The target is the flagellar assembly factor FliW from Paenibacillus.

Target sequence: MISRQFSFKGSILGFEDFDAFDLKEIEGTSFYQLEALDNSEIKFVVINPFDWKNDYSFILDNSCKEGLKLNDPNDALVMNIVTIKDPFTSSTVNYAAPLVMNVDNGLAMQFVIQDNKTYSSKTPLFDAVKEGGE

Starting nanobody, numbered sequentially along the chain: QVQLVESGGGVVQAGGSLRLSCAASGSTDIILVMAWYRQAPGNVRRLVAAISDDGIILNYEDSVRGRFTISRDNAENTVSLQMNSLKPEDTAIYYCNVLLRTRNRKSLESSWGQGTQVTVSS

Here is the predicted structure of the unmutated complex.
Amino acid sequence: MISRQFSFKGSILGFEDFDAFDLKEIEGTSFYQLEALDNSEIKFVVINPFDWKNDYSFILDNSCKEGLKLNDPNDALVMNIVTIKDPFTSSTVNYAAPLVMNVDNGLAMQFVIQDNKTYSSKTPLFDAVKEGGE
Amino acid sequence: QVQLVESGGGVVQAGGSLRLSCAASGSTDIILVMAWYRQAPGNVRRLVAAISDDGIILNYEDSVRGRFTISRDNAENTVSLQMNSLKPEDTAIYYCNVLLRTRNRKSLESSWGQGTQVTVSS
């Protein structure tokens, strides 16, 4: 179990009043929780997108790299916010605006991908094609 | 606090079958996913199969696909794993796992059973 703090500096859209978040794994699952340090009511369920969509890719612009002080691409940790729905299988992922975290220095931001046709903010978490054929 | 009780483990000859069962009790939290994991000696615990609250099978480990069947009874809060055509490499401790949405915190939690041993002899 890994727990790590990141400073988003108000970059999470709709949650600009919150800076510091704690990221922790939900043990034995592929889900993580991101929780604001100064308000436990502000929580996000997040996933590592590369485990769920193996062709996921985007280009970090220079402003993002400079703001995060990313000197080594291996320091970048990417997570995407999940909206949990009822039923659970109708849950969605925001692939259009990943969270990018520098694990070396704890700086982070929500990065909005500028190519507005490639990824949706409400992509189904589960692939309907894989539900057992037929 | 949810409590998970596994049953159905044991010793079986290669080619045989076992059915594992796990019952969840003691909580009013919403159970989103019920799953089976296994841990062979000297290895990490790995997902075997998972099933959602609406009965959709979310995953099977490739090595068990076509041999194992996960099923879920929401009225009894029970998950089962039918294991057919068992092989010596299926020998492991099998753990029941649930993913919960807590009513009071709007967060996710997981909980684990104590494990049940499955031994497949050649």
């Amino acid at each position: 179990m890994i727990s790590r703090q990141f400073s988003f500096k108000g970059s999470i859209l709709g949650f600009e009043d919150f800076d510091a978040f704690d990221l922790k794994e939900i043990e034995g699952t592929s889900f993580y929780q991101l929780e604001a340090l100064d308000n436990s009511e502000i929580k996000f369920v997040v996933i590592n997108p590369f485990d769920w969509k193996n062709d996921y890719s985007f280009i970090l612009d220079n402003s993002c790299k400079e703001g995060l002080k990313l000197n080594d691409p291996n320091d970048a940790l990417v997570m995407n916010i999940v909206t949990i729905k009822d039923p659970f299988t109708s849950s969605t992922v925001n692939y259009a605006a990943p969270l990018v975290m520098n694990v070396d220095n704890g700086l982070a931001m929500q990065f909005v991908i500028q190519d507005n046709k490639t990824y949706s903010s409400k992509t189904p978490l589960f692939d309907a094609v894989k539900e057992g054929g037929e | 606090q949810v409590q998970l009780v596994e049953s159905g483990g044991g010793v079986v000859q290669a080619g045989g079958s076992l059915r594992l069962s796990c019952a969840a009790s003691g909580s009013t939290d919403i159970i989103l996913v019920m799953a089976w994991y296994r841990q062979a000696p000297g290895n990490v615990r790995r997902l075997v199969a998972a099933i959602s609250d609406d009965g959709i099978i979310l995953n099977y480990e490739d090595s068990v696909r076509g041999r194992f069947t996960i099923s879920r009874d929401n009225a009894e809060n029970t998950v089962s794993l039918q294991m057919n055509s068992l092989k010596p490499e299926d020998t492991a401790i099998y753990y029941c796992n649930v993913l919960l949405r807590t009513r009071n915190r709007k967060s996710l939690e997981s909980s684990w059973g104590q494990g049940t041993q499955v031994t497949v002899s050649s």

All structures and binding effects here are computed, and none has been measured.

Q: Consider R105L with S107Q. Does this step raise, lower or preserve predicted binding?

A: It roughly preserves it, so the starting nanobody remains the working design. In CDR3, Gln107 reaches further than serine, resting against the target's Gln33 and Lys43 and hydrogen bonding to the latter. Position 105 makes no lasting contact either way. The binder's Arg101 loses the target's Ile84, which may offset the gain.

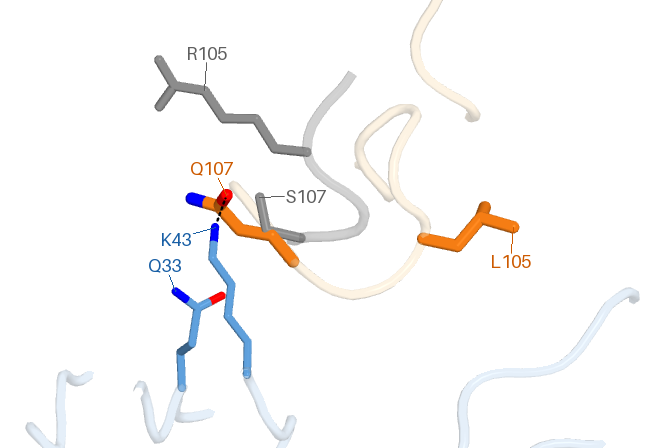
S107Q and R105L near the target's Gln33 and Lys43, with old side chains gray, new ones orange and target residues blue. The close-ups each come from a single predicted structure, whose polar contacts are dashed; the text counts only contacts that most of the models share.

Q: Any predicted binding penalty from S52T with D54N?

A: Yes, and both are dropped. In CDR2, Ser52 grazes the target's Thr89, while Asp54 lies against Pro87 and hydrogen bonds to Thr89. The variant cannot be placed reliably, so its contacts are unknown. This spot may be sensitive to an extra methyl group or a lost charge.

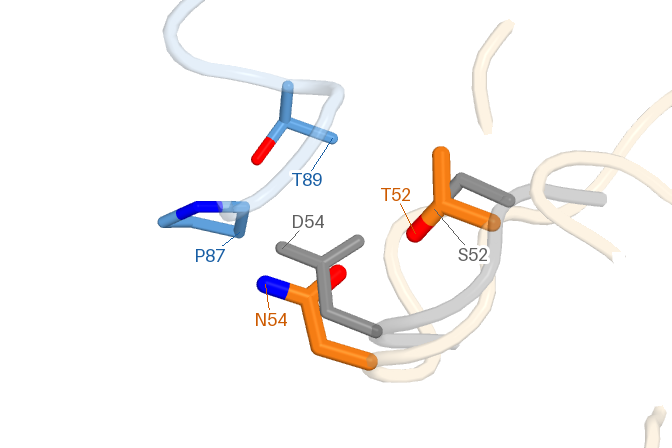
D54N and S52T beside the target's Pro87 and Thr89.

Q: Verdict on L58V, R101K, R105T and S110W together?

A: Detrimental in the prediction, with no dependable pose. The substitutions shorten Leu58 and Arg101, which lean on the target's Phe126 and Ile84. They also put a large ring where Ser110 hydrogen bonds to the backbone of the target's Glu27. Any of these could be responsible, and none is kept.

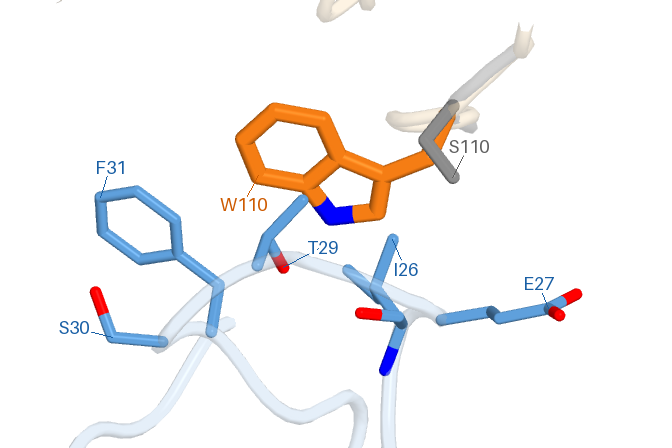
S110W, overlaid on the earlier pose, near the target's Ile26, Glu27 and Thr29.

Q: Can you tell me how predicted binding shifts, if at all, with I30R, R101Y, R105F and S107A?

A: It shifts sharply upward, and all four enter the working design. In CDR1, Ile30 makes no lasting contact, whereas Arg30 forms a salt bridge with the target's Asp86 and hydrogen bonds to the Lys85 backbone. Tyr101 offers a ring to the target's hydrophobic Ile84, which the binder's Leu32 now meets too. Ala107 settles against the target's Lys43, Phe105 brushes it, and Leu108 gains a backbone hydrogen bond to the target's Gln33. The charge pairing is an appealing explanation, but the credit belongs to the set.

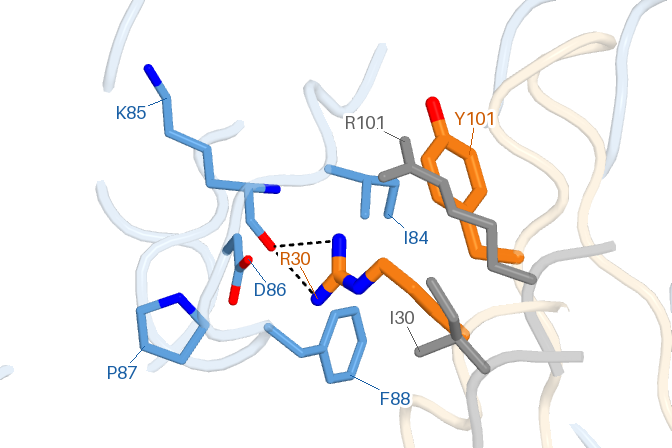
I30R and R101Y along the target's loop from Ile84 to Phe88.

Q: R30S with F105P: keep or toss?

A: Toss; predicted binding worsens. Serine is short and uncharged, and the links to the target's Lys85 and Asp86 disappear. Pro105 gives up a faint touch on the target's Lys43. The binder's Asp53 also stops resting on the target's Phe88, so a looser hold on that loop is a plausible cause.

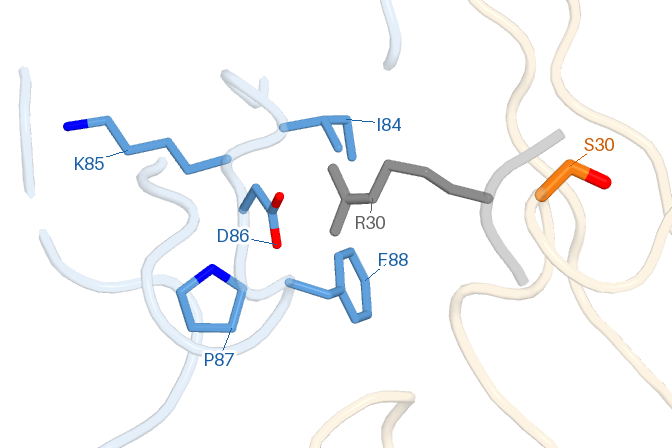
R30S near the target's Lys85 and Asp86.

Q: Does combining R30S, V33I, I57V and Y101L leave predicted binding unchanged?

A: No, it falls steeply, and the working design stays. The step removes Arg30's charge and Tyr101's ring, enlarges Val33 against the target's Phe88, and trims the peripheral Ile57. With no trustworthy pose, we can only suspect that several changes around the same target loop add up.

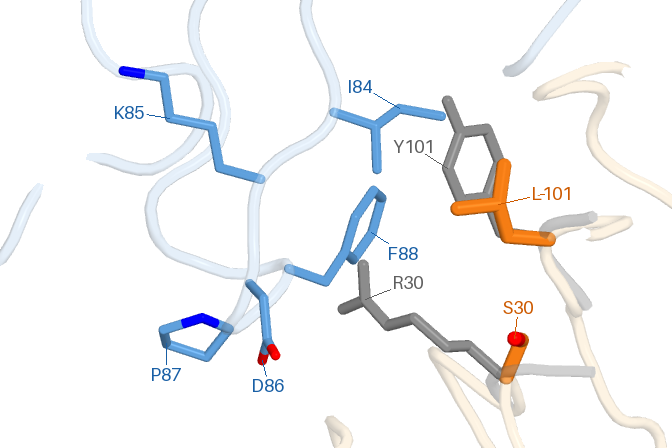
R30S and Y101L beside the target's Ile84, Lys85 and Asp86.

Q: Consider D54T with I57Y. Does the pair raise, lower or preserve predicted binding?

A: It lowers it greatly and is discarded. Threonine replaces the aspartate that hydrogen bonds to the target's Thr89, and tyrosine adds bulk where Ile57 only skims the target's Gly132. No convincing pose emerges, so neither can be blamed alone.

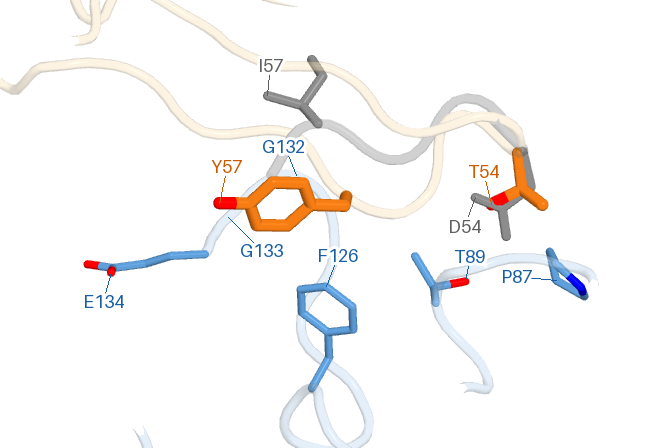
I57Y and D54T, overlaid on the earlier pose, near the target's Pro87, Thr89 and Gly132.

Q: Any predicted binding penalty from S52Y with L58Y?

A: Yes, so both are set aside. Tyr52 spreads over the target's Phe88, Thr89 and Phe126, far more than serine reaches. However, Tyr58 leaves Phe126 for the target's Glu131 and Gly132, and the binder's Leu32 loses Ile84. The rings seem to gain surface at the expense of well-matched hydrophobic contacts.

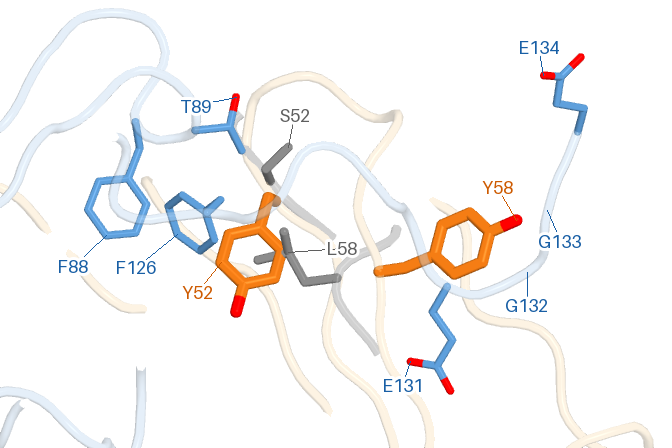
L58Y and S52Y near the target's Phe88, Thr89, Phe126 and Glu131.

Q: Verdict on R30S with K106W?

A: Predicted to be detrimental, so neither is kept. Ser30 again forfeits the salt bridge, and the binder's Asp53 stops resting on the target's Pro87 and Phe88. Trp106, like the lysine it replaces, only skims the area around the target's Gln33 and Lys43. A new backbone hydrogen bond from Phe105 to Lys43 apparently fails to compensate.

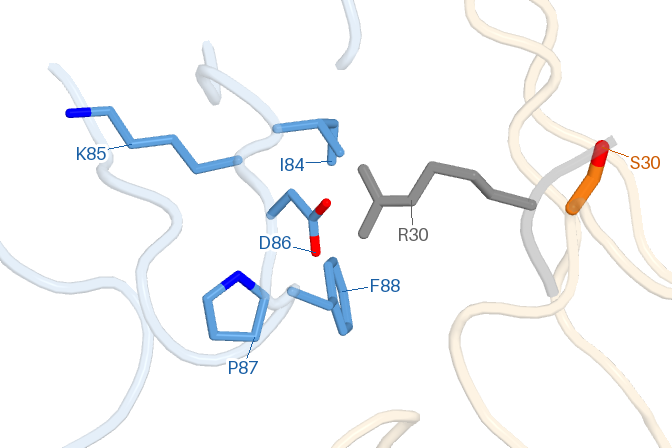
R30S beside the target's Asp86, Pro87 and Phe88.

Q: How does predicted binding shift, if at all, with L58R and F105K?

A: It shifts far downward, leaving the working design as it is. Arginine puts a charge where Leu58 meets the target's aromatic Phe126, and Lys105 could bring like charge near the target's Lys43. Both are plausible mismatches, though no reliable pose confirms them.

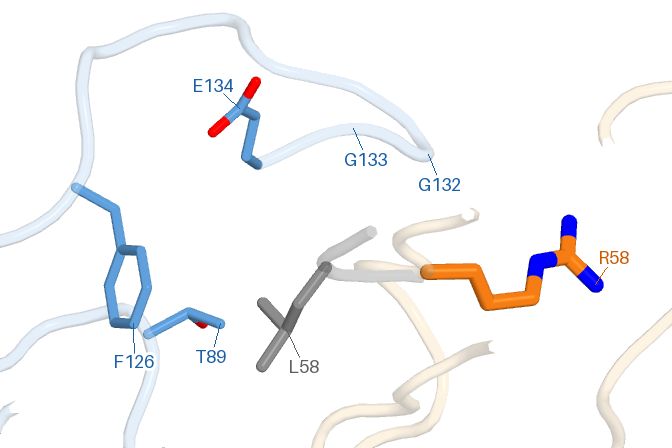
L58R, overlaid on the earlier pose, near the target's Thr89 and Phe126.

Q: K106N with E109S: keep or toss?

A: Keep; predicted binding improves, and both join the working design. Lys106 only brushes the target, whereas Asn106 hydrogen bonds to the backbone of the target's Lys43 and, through its own backbone, to Gln33. A short, neutral amide plausibly suits this strand better than a positive charge. Ser109 lightly touches the target's Ile26, where glutamate has no lasting contact, and may also help.

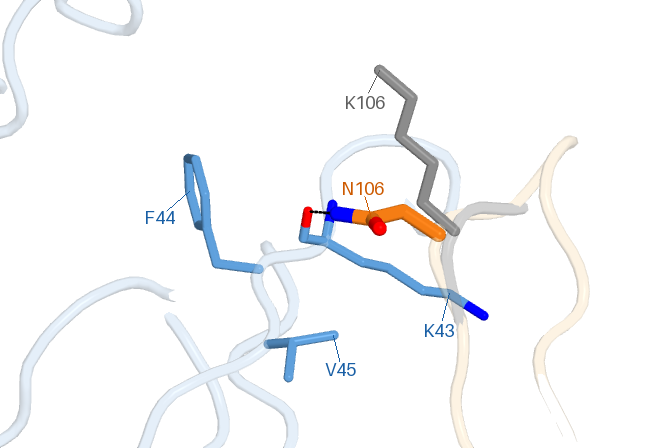
K106N beside the target's Lys43, Phe44 and Val45.

Q: Does combining R30Q, L32Y, D54Y and L108M leave predicted binding unchanged?

A: No, it drops heavily, and the set is rejected. Beyond altering Arg30 and Asp54, it replaces Leu32, which contacts the target's Ile84 and Phe88, and Leu108, which nestles against Ile26, Phe31 and Val45. The variant has no dependable pose, perhaps because so many contact points change at once.

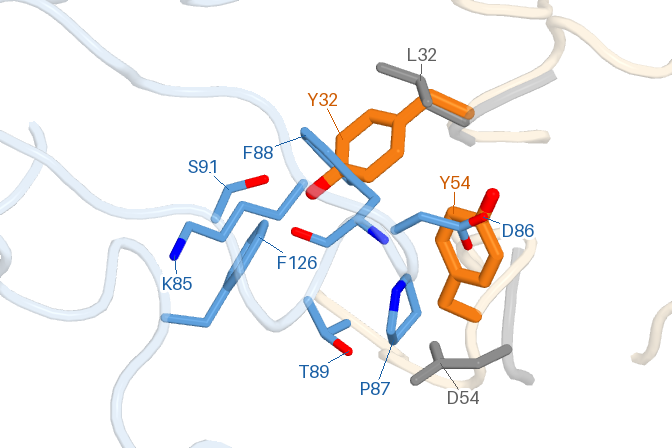
D54Y and L32Y, overlaid on the earlier pose, near the target's Pro87, Phe88 and Thr89.

Q: Consider L32I with F105L. Does the pair raise, lower or preserve predicted binding?

A: It roughly preserves it, so the working design stands. Ile32 keeps the target's Phe88 but loses Ile84, and Leu105 grazes Lys43 much as phenylalanine does. Notably, Arg30 loses its contacts, while the binder's Arg103 and Trp112 gain hydrogen bonds to the target's backbone at Ile84 and Glu27. The salt bridge therefore looks replaceable when other contacts form.

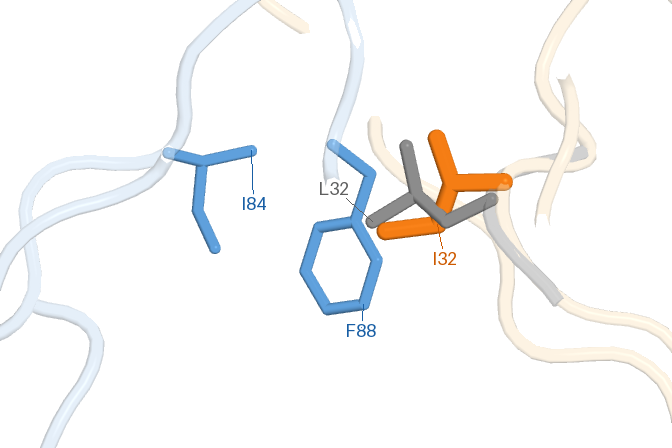
L32I beside the target's Ile84 and Phe88.

Q: Any predicted binding penalty from L32W, Y101N, N106Y and S110T?

A: Yes, a large one, and the step is abandoned. Tryptophan could crowd the target's Ile84 and Phe88, while Asn101 offers Ile84 little hydrophobic surface. The step also replaces the hydrogen-bonding Asn106 and Ser110. Without a credible pose, these effects cannot be separated.

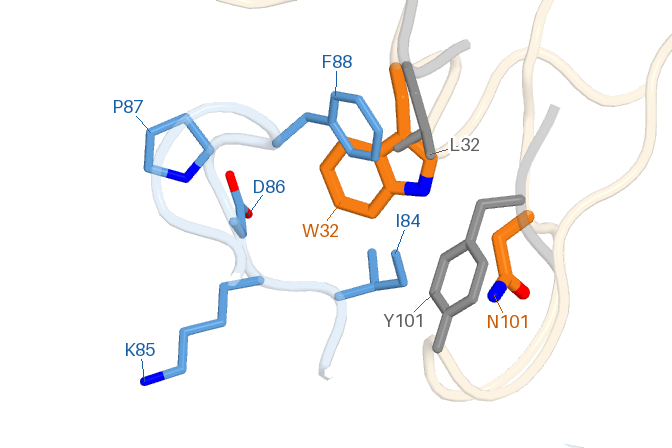
L32W and Y101N near the target's Ile84 and Phe88.

Q: Verdict on R30F, D54S, L58D and L108E?

A: Strongly detrimental in the prediction; none carries forward. Acids replace the leucines facing the target's Phe126 and its Ile26, Phe31 and Val45 patch, and burying charge on such surfaces is usually costly. Arg30 and Asp54 are lost too. The pose is uncertain, so this reasoning rests on the earlier contacts.

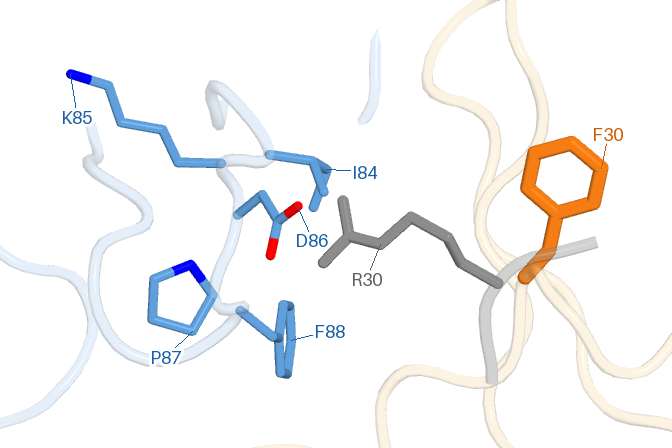
R30F, overlaid on the earlier pose, near the target's Lys85 and Asp86.

Q: Can you tell me how predicted binding shifts with Y101R and S110K?

A: It shifts far downward, and both are dropped. Arginine returns in place of the ring against the target's Ile84, and a long lysine replaces the serine bonded to the target's Glu27 backbone. A nearby acid evidently does not guarantee that added positive charge helps, though no reliable pose shows why.

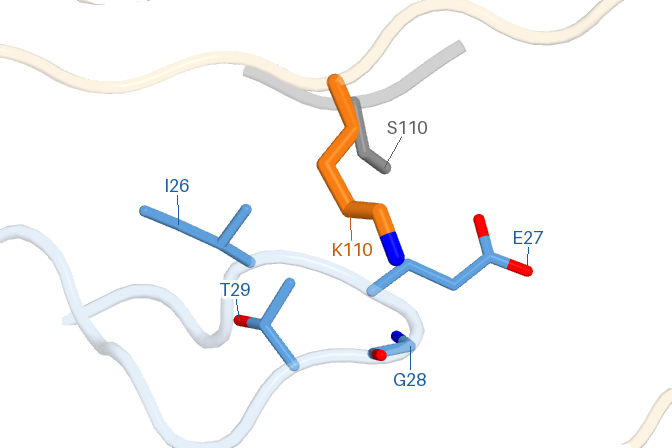
S110K beside the target's Ile26, Glu27, Gly28 and Thr29.

Q: D54L, I56Y, Y101W and A107L: keep or toss?

A: Toss; predicted binding worsens greatly. Leu54 keeps the target's Pro87 but loses Thr89, and its side chain cannot hydrogen bond. Tyr56 retains the target's Thr89 and adds Val129, while Trp101 and Leu107 meet Ile84 and Lys43. The lost hydrogen bond is a suspect, but the contacts hardly explain so large a fall.

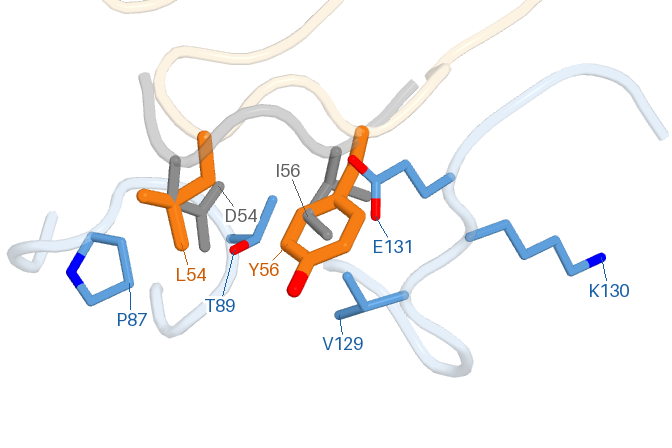
D54L and I56Y near the target's Pro87, Thr89 and Val129.

Q: Does S52A with S110T leave predicted binding unchanged?

A: No, it goes up, and both enter the working design. Ala52 grazes the target's Thr89 just as serine does. Thr110 trades the hydrogen bond to the target's Glu27 backbone for light touches on Ile26, Glu27 and Thr29. These contacts do not explain the gain. S110T also appears in the much poorer step 14, a reminder that a group's outcome does not judge each member.

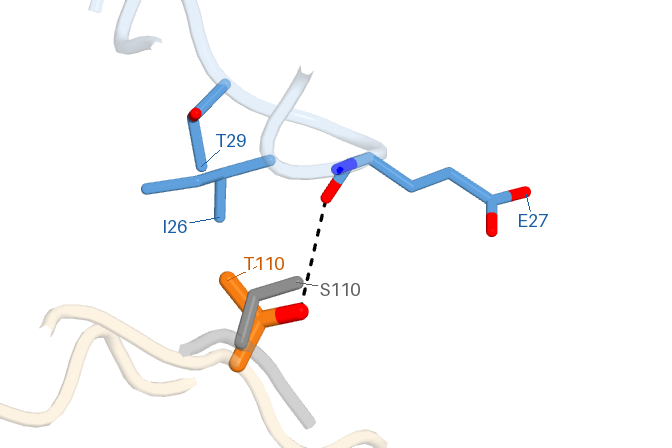
S110T beside the target's Ile26, Glu27 and Thr29.

The best design carries I30R, S52A, R101Y, R105F, K106N, S107A, E109S and S110T. It is predicted to bind far better than the start, with a confidently modelled interface.

Final sequence: QVQLVESGGGVVQAGGSLRLSCAASGSTDRILVMAWYRQAPGNVRRLVAAIADDGIILNYEDSVRGRFTISRDNAENTVSLQMNSLKPEDTAIYYCNVLLYTRNFNALSTSWGQGTQVTVSS

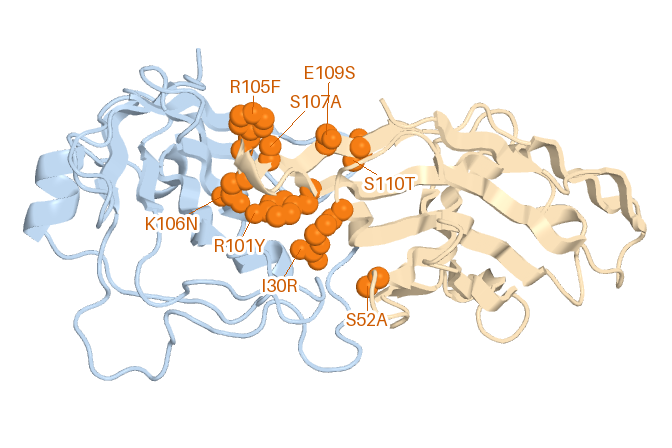
The final complex, with the target pale blue, the binder pale orange and side chains that differ from the start as orange spheres.

The predictions favor a binder that holds the target's loop from Ile84 to Thr89. They favor Tyr101 against Ile84, aliphatic residues at 32 and 33 against Phe88, and Arg30 paired with Asp86, although that salt bridge is not indispensable. At Thr89 they favor Ile56 and a hydrogen bond from Asp54. Every step replacing Asp54 fares worse, though none changes it alone.

Elsewhere, the predictions favor hydrophobic side chains on hydrophobic target surfaces: Leu58 on Phe126, Leu99 on Phe31, and Leu108 on Ile26, Phe31 and Val45. Asn106 and the framework's Tyr37 supply hydrogen bonds to the target's backbone at Lys43 and Gly28. Judging from grouped substitutions, it is best to keep positions 52 and 110 small, and to avoid charges at 58 and 108 and large rings at 32 and across CDR2.